A valine just beyond two prolines, near the start of the target's tail, is the landmark of this site. The target is a PB1 domain-containing protein from Opisthorchiidae, and the 72-residue starting minibinder meets both that tail and the folded core.

Target sequence: MPVVKIHLKLPEPKKPEVCRWTPNKPLNDLTIKDIHNRCEKMDDGTYDNYSIRWNDGTDMCLITNNDQLREAIRLQRAKIKDTEEEFSFYVEAHPPVKSAGGRPAARPR

Starting binder: SGYYYHFSMKDADGNKYTLWVDKNGKPAVEAENGEMVDYDKASYDEKTGTFLLFKWDKDDNQHRVEYKYIPQ

Co-folded model of the target and the binder:
């Protein structure tokens, strides 16, 4: 049974979080929005803006559409040698923009 | 009007835009010709002075654009 491992980087001072997740749909039907929704659940709705990447062995490759997600899953599966399928994604949560003294700011106080 | 605050910004080619954020935090980007594009989310990185805008398209793909903040 495939497992998705989400490595969620939160804005400082919060520590990164890692969770293992078995989606309730086949991996071929998984969308980037499903990963966003899972990350919102991981941070209890604190953030809603995320960047998703996967590690191809050399680079952290950005995933912005479902074709890229499907390719990331295909390539990760091709490297799995044992019986348990585990798919890793590296997600960065972005703090919302706000105004502070007429300038943009990145995090709530 | 319906917007709460705004910031000047530019793309990688130097084209100028205004980021508008309404009272609910919903962003929109205005080009110099007055054309407005609504987005779902806006983020700001204070270290790099960079806005990140994104919205979902109808196929749940993420359309994302980066802009550089232009201080007053």
């Amino acid at each position: 049974m495939p497992v998705v491992k989400i490595h969620l980087k939160l804005p400082e001072p919060k520590k990164p979080e890692v969770c293992r997740w078995t989606p309730n749909k086949p991996l071929n039907d998984l969308t980037i929005k499903d990963i966003h929704n899972r990350c919102e659940k991981m941070d209890d709705g604190t953030y809603d803006n995320y960047s998703i990447r996967w590690n191809d062995g050399t680079d952290m490759c950005l995933i912005t559409n479902n074709d890229q997600l499907r390719e990331a899953i295909r390539l990760q599966r091709a490297k799995i040698k044992d019986t348990e399928e585990e798919f890793s994604f590296y997600v960065e949560a972005h703090p919302p923009v706000k105004s502070a003294g007429g300038r943009p700011a990145a995090r709530p106080r | 009007s319906g917007y709460y605050y705004h910031f000047s910004m530019k793309d990688a080619d130097g084209n100028k835009y205004t980021l508008w954020v309404d009272k609910n935090g919903k962003p929109a980007v205005e080009a110099e010709n007055g054309e407005m594009v609504d987005y779902d989310k806006a983020s700001y990185d204070e270290k790099t002075g960079t806005f990140l805008l994104f919205k979902w398209d109808k196929d749940d793909n993420q359309h994302r654009v980066e802009y550089k903040y232009i201080p007053q």

Nothing here is measured: the structures are computed, and each edit's effect is inferred from how a model rates the interface. Every variant is compared with the parent sequence, the best design so far, and its edits are dropped unless they improve on it. Edited residues are the binder's; their partners are the target's.

## Variant 1

Binder Phe7 lies against target Ser99, Arg103 and Pro104, Lys41 forms a salt bridge with Asp48, and Phe54 touches Asn49. Gain, loss or no change from Phe7Asp, Lys41Asn and Phe54Trp?

Prediction: A large loss. Trp54 reaches His36 and hydrogen-bonds to Asn49, but the salt bridge goes, Asp7 finds no steady partner and the binder shifts. Lost aromatic packing may contribute, though no edit is isolated.

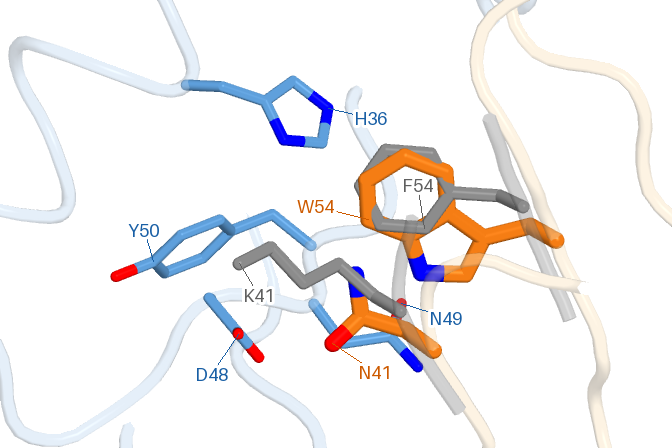
Phe54Trp and Lys41Asn near target His36, Asp48 and Asn49, with old side chains gray, new ones orange and target residues blue. Dashes in these pictures mark polar contacts in a single prediction; the text goes by what most predictions agree on, which may be fewer bonds.

## Variant 2

Gln62, on binder strand 7, hydrogen-bonds to the backbone of target Tyr50 and pairs backbones with Thr64. Is Gln62Tyr a help, a hindrance or neither?

Prediction: A major hindrance. Tyr62 keeps the pairing and reaches His36 and Asn49, but loses Tyr50 as the binder moves. The ring probably cannot reproduce the amide's hydrogen-bond geometry.

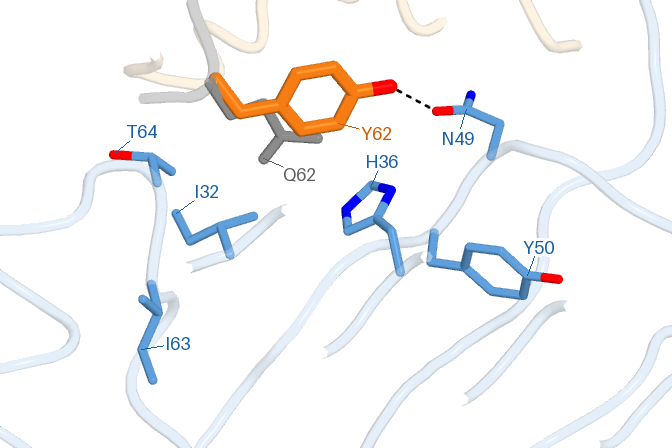
Gln62Tyr near target His36, Asn49, Tyr50 and Thr64.

## Variant 3

Tyr44, on binder strand 5, rests against Val97, Pro104 and Ala105 in the target's tail. What is the expected outcome of Tyr44Ala?

Prediction: Likely impaired relative to the parent sequence. Ala44 keeps Val97 and pairs backbones with Pro95, but loses Pro104 and Ala105. In this pose, the ring's broad surface seems to support the tail.

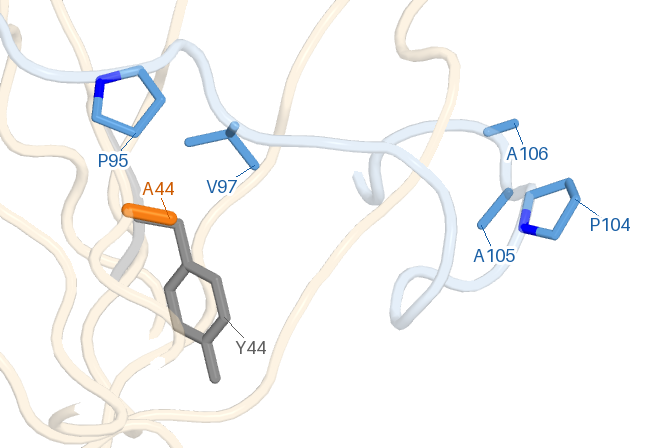
Tyr44Ala near target Pro95, Val97, Pro104 and Ala105.

## Variant 4

Binder Tyr5 hydrogen-bonds to the Val97 backbone, Gln62 to the Tyr50 backbone and Arg64 to Ser51. What do Tyr5Asp, Gln62Tyr and Arg64Ile do to binding?

Prediction: They weaken it sharply. The binder shifts and all three bonds go, although Asp5 makes others with Ser99, Ala100 and Gly101. Gln62Tyr is costly alone and could explain the result.

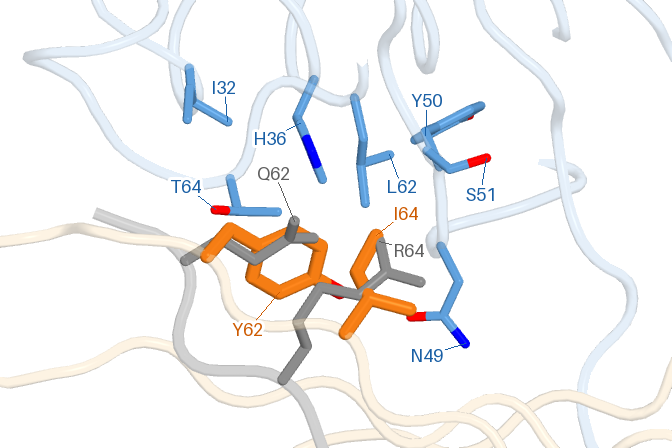
Gln62Tyr and Arg64Ile near target Tyr50, Ser51 and Thr64.

## Variant 5

Binder Tyr44 covers target Val97, Pro104 and Ala105. Gain, loss or no change from Tyr44Glu?

Prediction: A loss. Like alanine, glutamate pairs backbones with Pro95 and keeps Val97 while giving up the other two. A carboxylate is probably a poor substitute for a ring on this nonpolar patch.

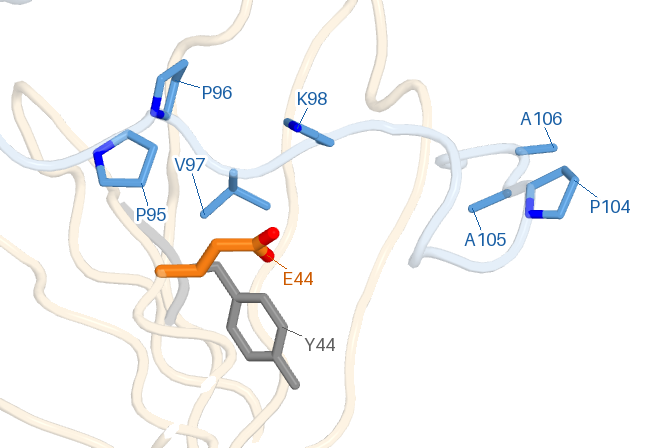
Tyr44Glu near target Pro95, Val97, Pro104 and Ala105.

## Variant 6

Binder Gln62 sits against target Thr64 and bonds to the Tyr50 backbone. Does Gln62Arg help, hinder or do neither?

Prediction: It hinders greatly, leaving no reliable binding pose. Arginine's length and charge may not suit a space that fits a neutral amide.

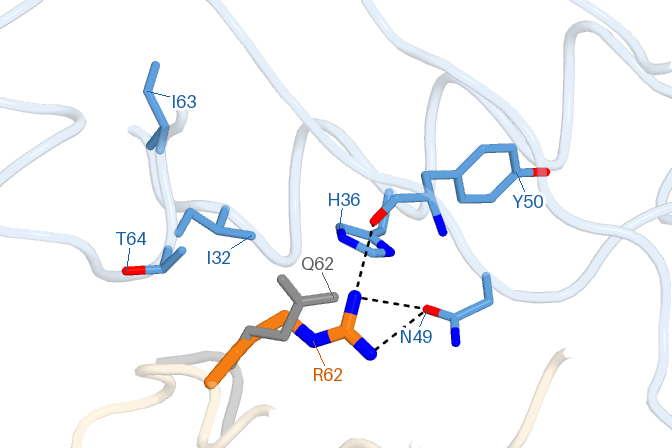
Gln62Arg near target His36, Tyr50 and Thr64.

## Variant 7

What outcome is expected from Gln62Lys, which puts a slimmer cation in place of the amide that meets target Tyr50 and Thr64?

Prediction: Likely much impaired. Again the binder cannot be placed with confidence. With a ring and both cations faring badly, glutamine's particular reach and bonding seem to matter.

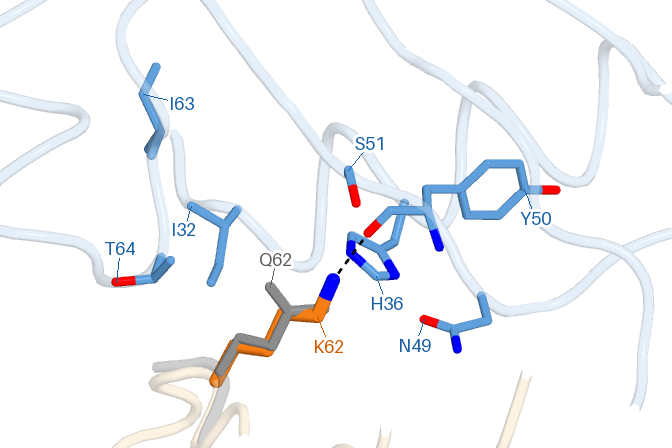
Gln62Lys near target Tyr50, Ser51 and Thr64.

## Variant 8

Asp60, on binder strand 7, forms a salt bridge with Lys33 in a target helix. What does Asp60Arg do to binding?

Prediction: It weakens binding greatly. The pose changes, and Arg60 leaves Lys33, bonding through its backbone to Asn66. Replacing attraction with repulsion is a plausible cause.

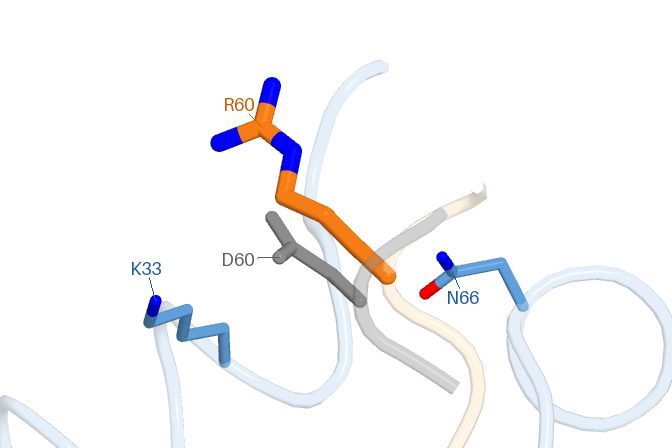
Asp60Arg near target Lys33 and Asn66.

## Variant 9

Binder Tyr44 touches Val97, Pro104 and Ala105, Gln62 bonds to Tyr50, and Arg64 bonds to Ser51 near positively charged Arg53. Gain, loss or no change from Tyr44Phe, Gln62Tyr and Arg64Leu?

Prediction: A large loss. In a shifted pose, Phe44 meets Ala100, Tyr62 meets Ile32 and His36, and Leu64 lies against Ser51, Leu62 and Thr64. Any relief of repulsion is apparently too little to offset Gln62Tyr and the lost contacts.

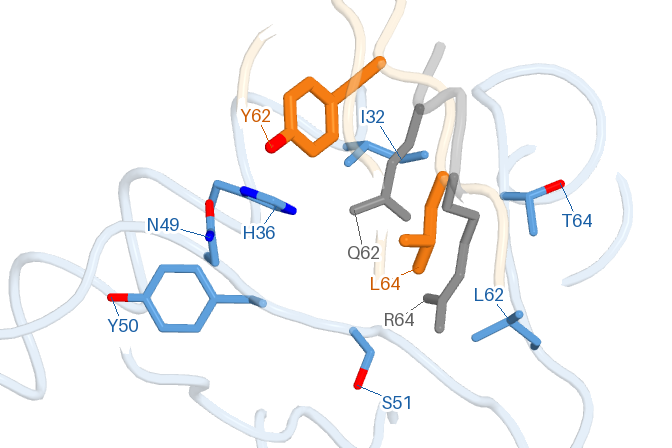
Gln62Tyr and Arg64Leu near target Ile32, His36, Ser51 and Leu62.

## Variant 10

Trp56, on binder strand 6, leans on Ile32, Lys33 and His36 of the target helix. What is the verdict on Trp56Tyr: help, hindrance or neither?

Prediction: A help. Tyr56 trades that packing for a hydrogen bond to Asn49, and binder Phe7 gains Val97. The smaller ring may place its hydroxyl with little disturbance, whereas the Asn49 bonds from Trp54 and Tyr62 came with a displaced binder. This variant becomes the parent sequence.

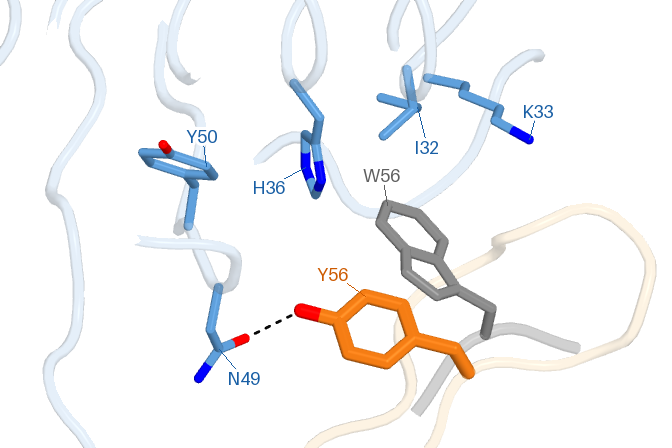
Trp56Tyr near target Ile32, Lys33, His36 and Asn49.

## Variant 11

Binder Phe7 touches Val97, Ser99, Arg103 and Pro104, Tyr56 bonds to Asn49, and Arg64 bonds to Ser51. What is expected from Phe7Tyr, Tyr56Trp and Arg64Met?

Prediction: Binding is likely much impaired. The binder moves, Tyr7 keeps only Val97 and Pro104, Trp56 returns to the helix, and Met64 touches Leu62 and Thr64. Reversing the earlier gain probably explains part of the drop.

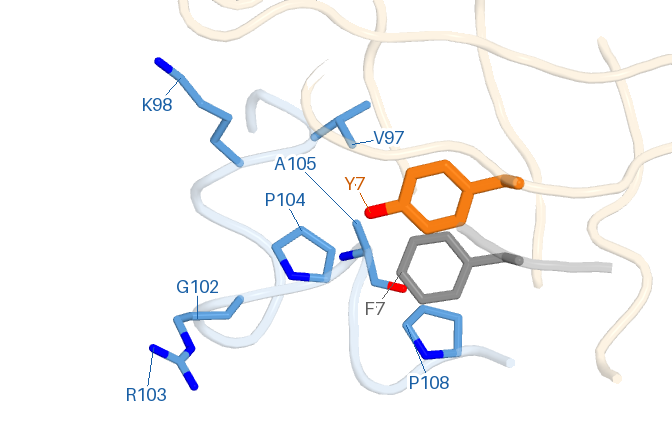
Phe7Tyr near target Val97, Arg103 and Pro104.

## Variant 12

Binder Phe54 touches Asn49 and His94, Asp59 grazes Asn66, and Gln62 bonds to Tyr50. What do Phe54Met, Asp59Glu and Gln62Glu do to binding?

Prediction: They weaken it. As the pose shifts, Met54 makes little contact, Glu59 bonds through its backbone to Asn66, and Glu62 swaps Tyr50 for His36. Glutamate lacks the amide's hydrogen-bond donor, which may matter, but the edits cannot be separated.

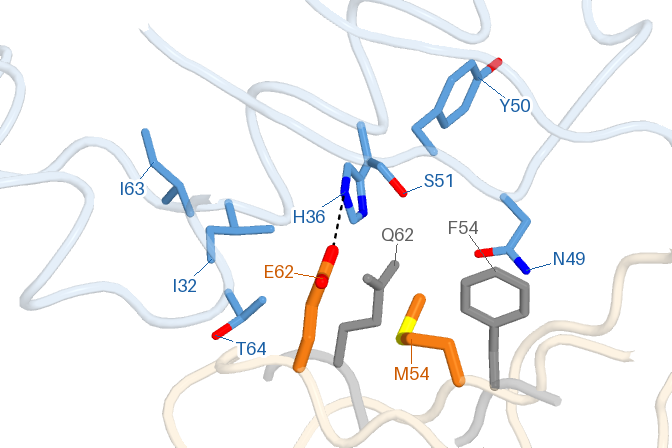
Gln62Glu and Phe54Met near target His36, Asn49 and Tyr50.

## Variant 13

Binder Ser43 touches His94, Glu46 bonds to the Ala106 backbone, and Tyr56 bonds to Asn49. Gain, loss or no change from Ser43Ile, Glu46Met and Tyr56Ile?

Prediction: A large loss, with no dependable pose. All three polar side chains become nonpolar, possibly stranding their partners.

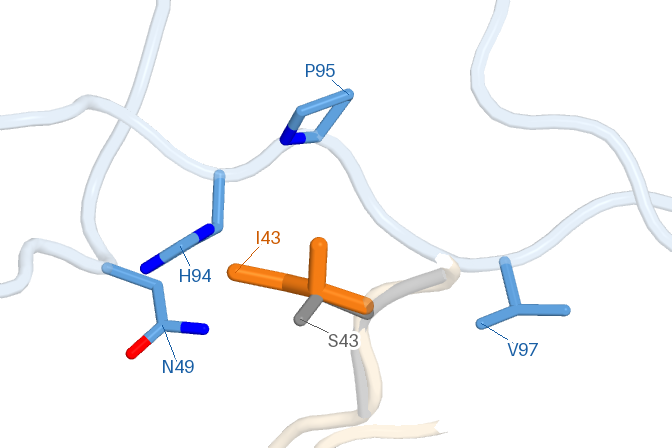
Ser43Ile, laid onto the parent's pose, near target His94, Pro95 and Val97.

## Variant 14

Binder Lys41 forms a salt bridge with Asp48, Asp60 now only brushes Lys33, and Tyr69 touches Pro104. Are Lys41Arg, Asp60Glu and Tyr69Asn a help, a hindrance or neither?

Prediction: A major hindrance, and the docking becomes uncertain. Both charges are preserved, so altered reach or the missing ring may be responsible.

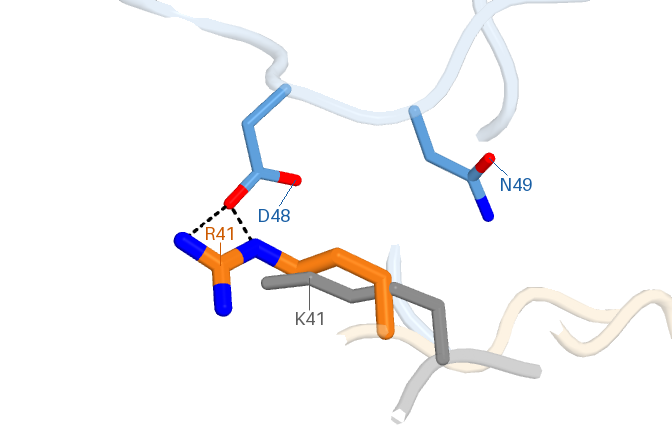
Lys41Arg near target Asp48 and Asn49.

## Variant 15

Binder Tyr5 meets Val97, Lys98 and Ser99, Tyr44 meets Pro104 and Ala105, and Asp59 skims Asn66. What is the expected outcome of Tyr5Lys, Tyr44Arg and Asp59Asn?

Prediction: Likely much impaired, with no trustworthy placement. Every edit makes the binder more positive, which may suit the arginine-rich tail poorly.

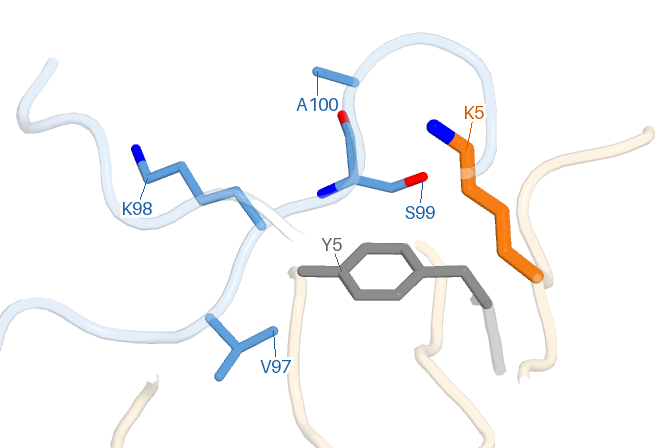
Tyr5Lys, laid onto the parent's pose, near target Val97, Lys98 and Ser99.

## Variant 16

Binder Tyr5 bonds to the Val97 backbone, Lys41 pairs with Asp48, and Tyr44 rests on Pro104 and Ala105. What do Tyr5Val, Lys41Gly and Tyr44Leu do to binding?

Prediction: They strengthen it. Val5 touches Ser99 and Gly102, while Gly41 and Leu44 hardly meet the target. The pose shifts: binder Tyr3 picks up Pro104, Tyr4 pairs backbones with Ala105, and Trp20 meets Arg107. Smaller, uncharged side chains may let the tail settle differently, making the ring at 44 dispensable, though no single edit can be credited. All three enter the parent sequence.

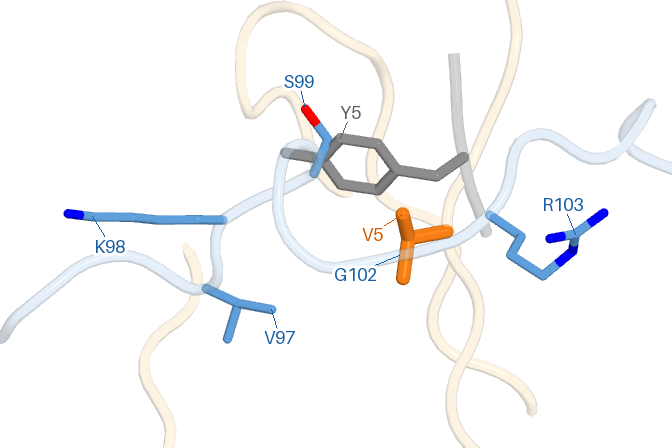
Tyr5Val near target Val97, Ser99 and Gly102.

## Variant 17

Binder Tyr3 lies against Pro104, Met36 against Arg107 and Asp60 against Lys33. Gain, loss or no change from Tyr3Met, Met36Glu and Asp60Val?

Prediction: A large loss, without a convincing pose. Removing the ring beside Pro104 or the acid beside Lys33 could contribute.

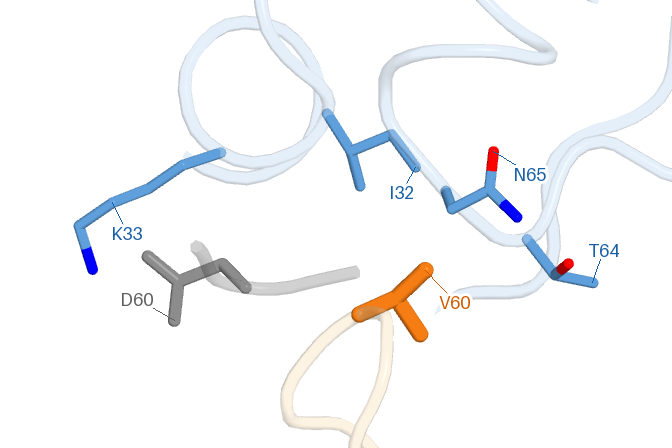
Asp60Val near target Ile32, Lys33 and Asn65.

## Variant 18

Binder Tyr3 touches Pro104, Glu30 grazes Pro108, and Ser43 touches His94 and bonds to the Pro95 backbone. Do Tyr3Ile, Glu30Ile and Ser43Tyr help, hinder or do neither?

Prediction: They hinder severely, and the binder's position is unresolved. Tyrosine may crowd the serine's niche, but the other edits could also be responsible.

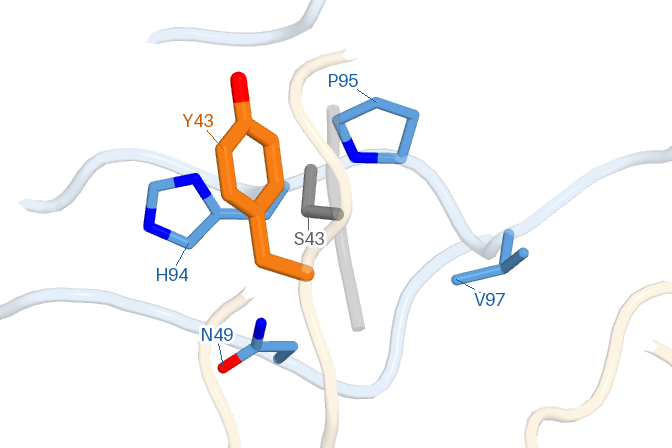
Ser43Tyr near target His94, Pro95 and Val97.

## Variant 19

Lys23, in a binder loop, hydrogen-bonds through its backbone to target Ser99. What is expected from Lys23Glu?

Prediction: Binding is likely much impaired. Glu23 has no lasting target contact, and binder Tyr4 loses its pairing with Ala105. The contacts do not explain why a side-chain change disrupts these backbone bonds.

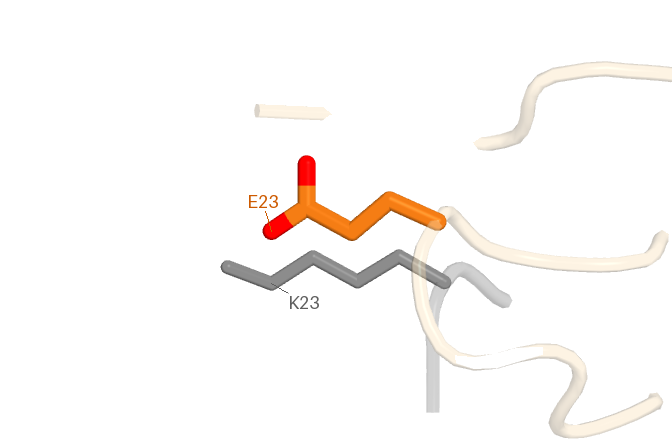
Lys23Glu, with the parent binder laid onto the variant's pose and no target residue near enough to draw.

## What the target wants

Variant 16 is the best design overall, carrying Tyr5Val, Lys41Gly, Tyr44Leu and Trp56Tyr. Its modelled interface is confident, and it is predicted to bind far better than the starting design.

Final binder: SGYYVHFSMKDADGNKYTLWVDKNGKPAVEAENGEMVDYDGASLDEKTGTFLLFKYDKDDNQHRVEYKYIPQ

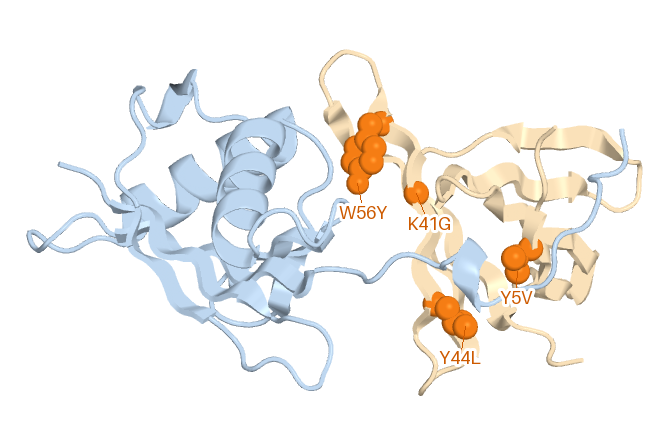
The final complex, with the target pale blue, the binder pale orange and side chains that differ from the start as orange spheres.

At the target's core, the predictions favor glutamine at binder position 62 for the Tyr50 backbone, tyrosine at 56 for Asn49, and aspartate at 60 beside Lys33. Binder Phe54, against Asn49 and His94, and Arg64, bonded to Ser51, also seem worth keeping, though they change only alongside other edits.

Along the tail, they favor backbone pairing from binder Ala42 to Val97 and Tyr4 to Ala105, a small polar residue at 43, and lysine over glutamate at 23. Binder aromatics Tyr3, Phe7 and Trp20 cover target Pro104, Val97 and Arg107 respectively. Val5, Gly41 and Leu44 are supported only as a set.

The predictions argue against a ring or a charge at binder position 62, charge reversal at 60 or 23, and alanine or glutamate at 44 in the starting pose. Extra positive charge facing the tail also looks risky.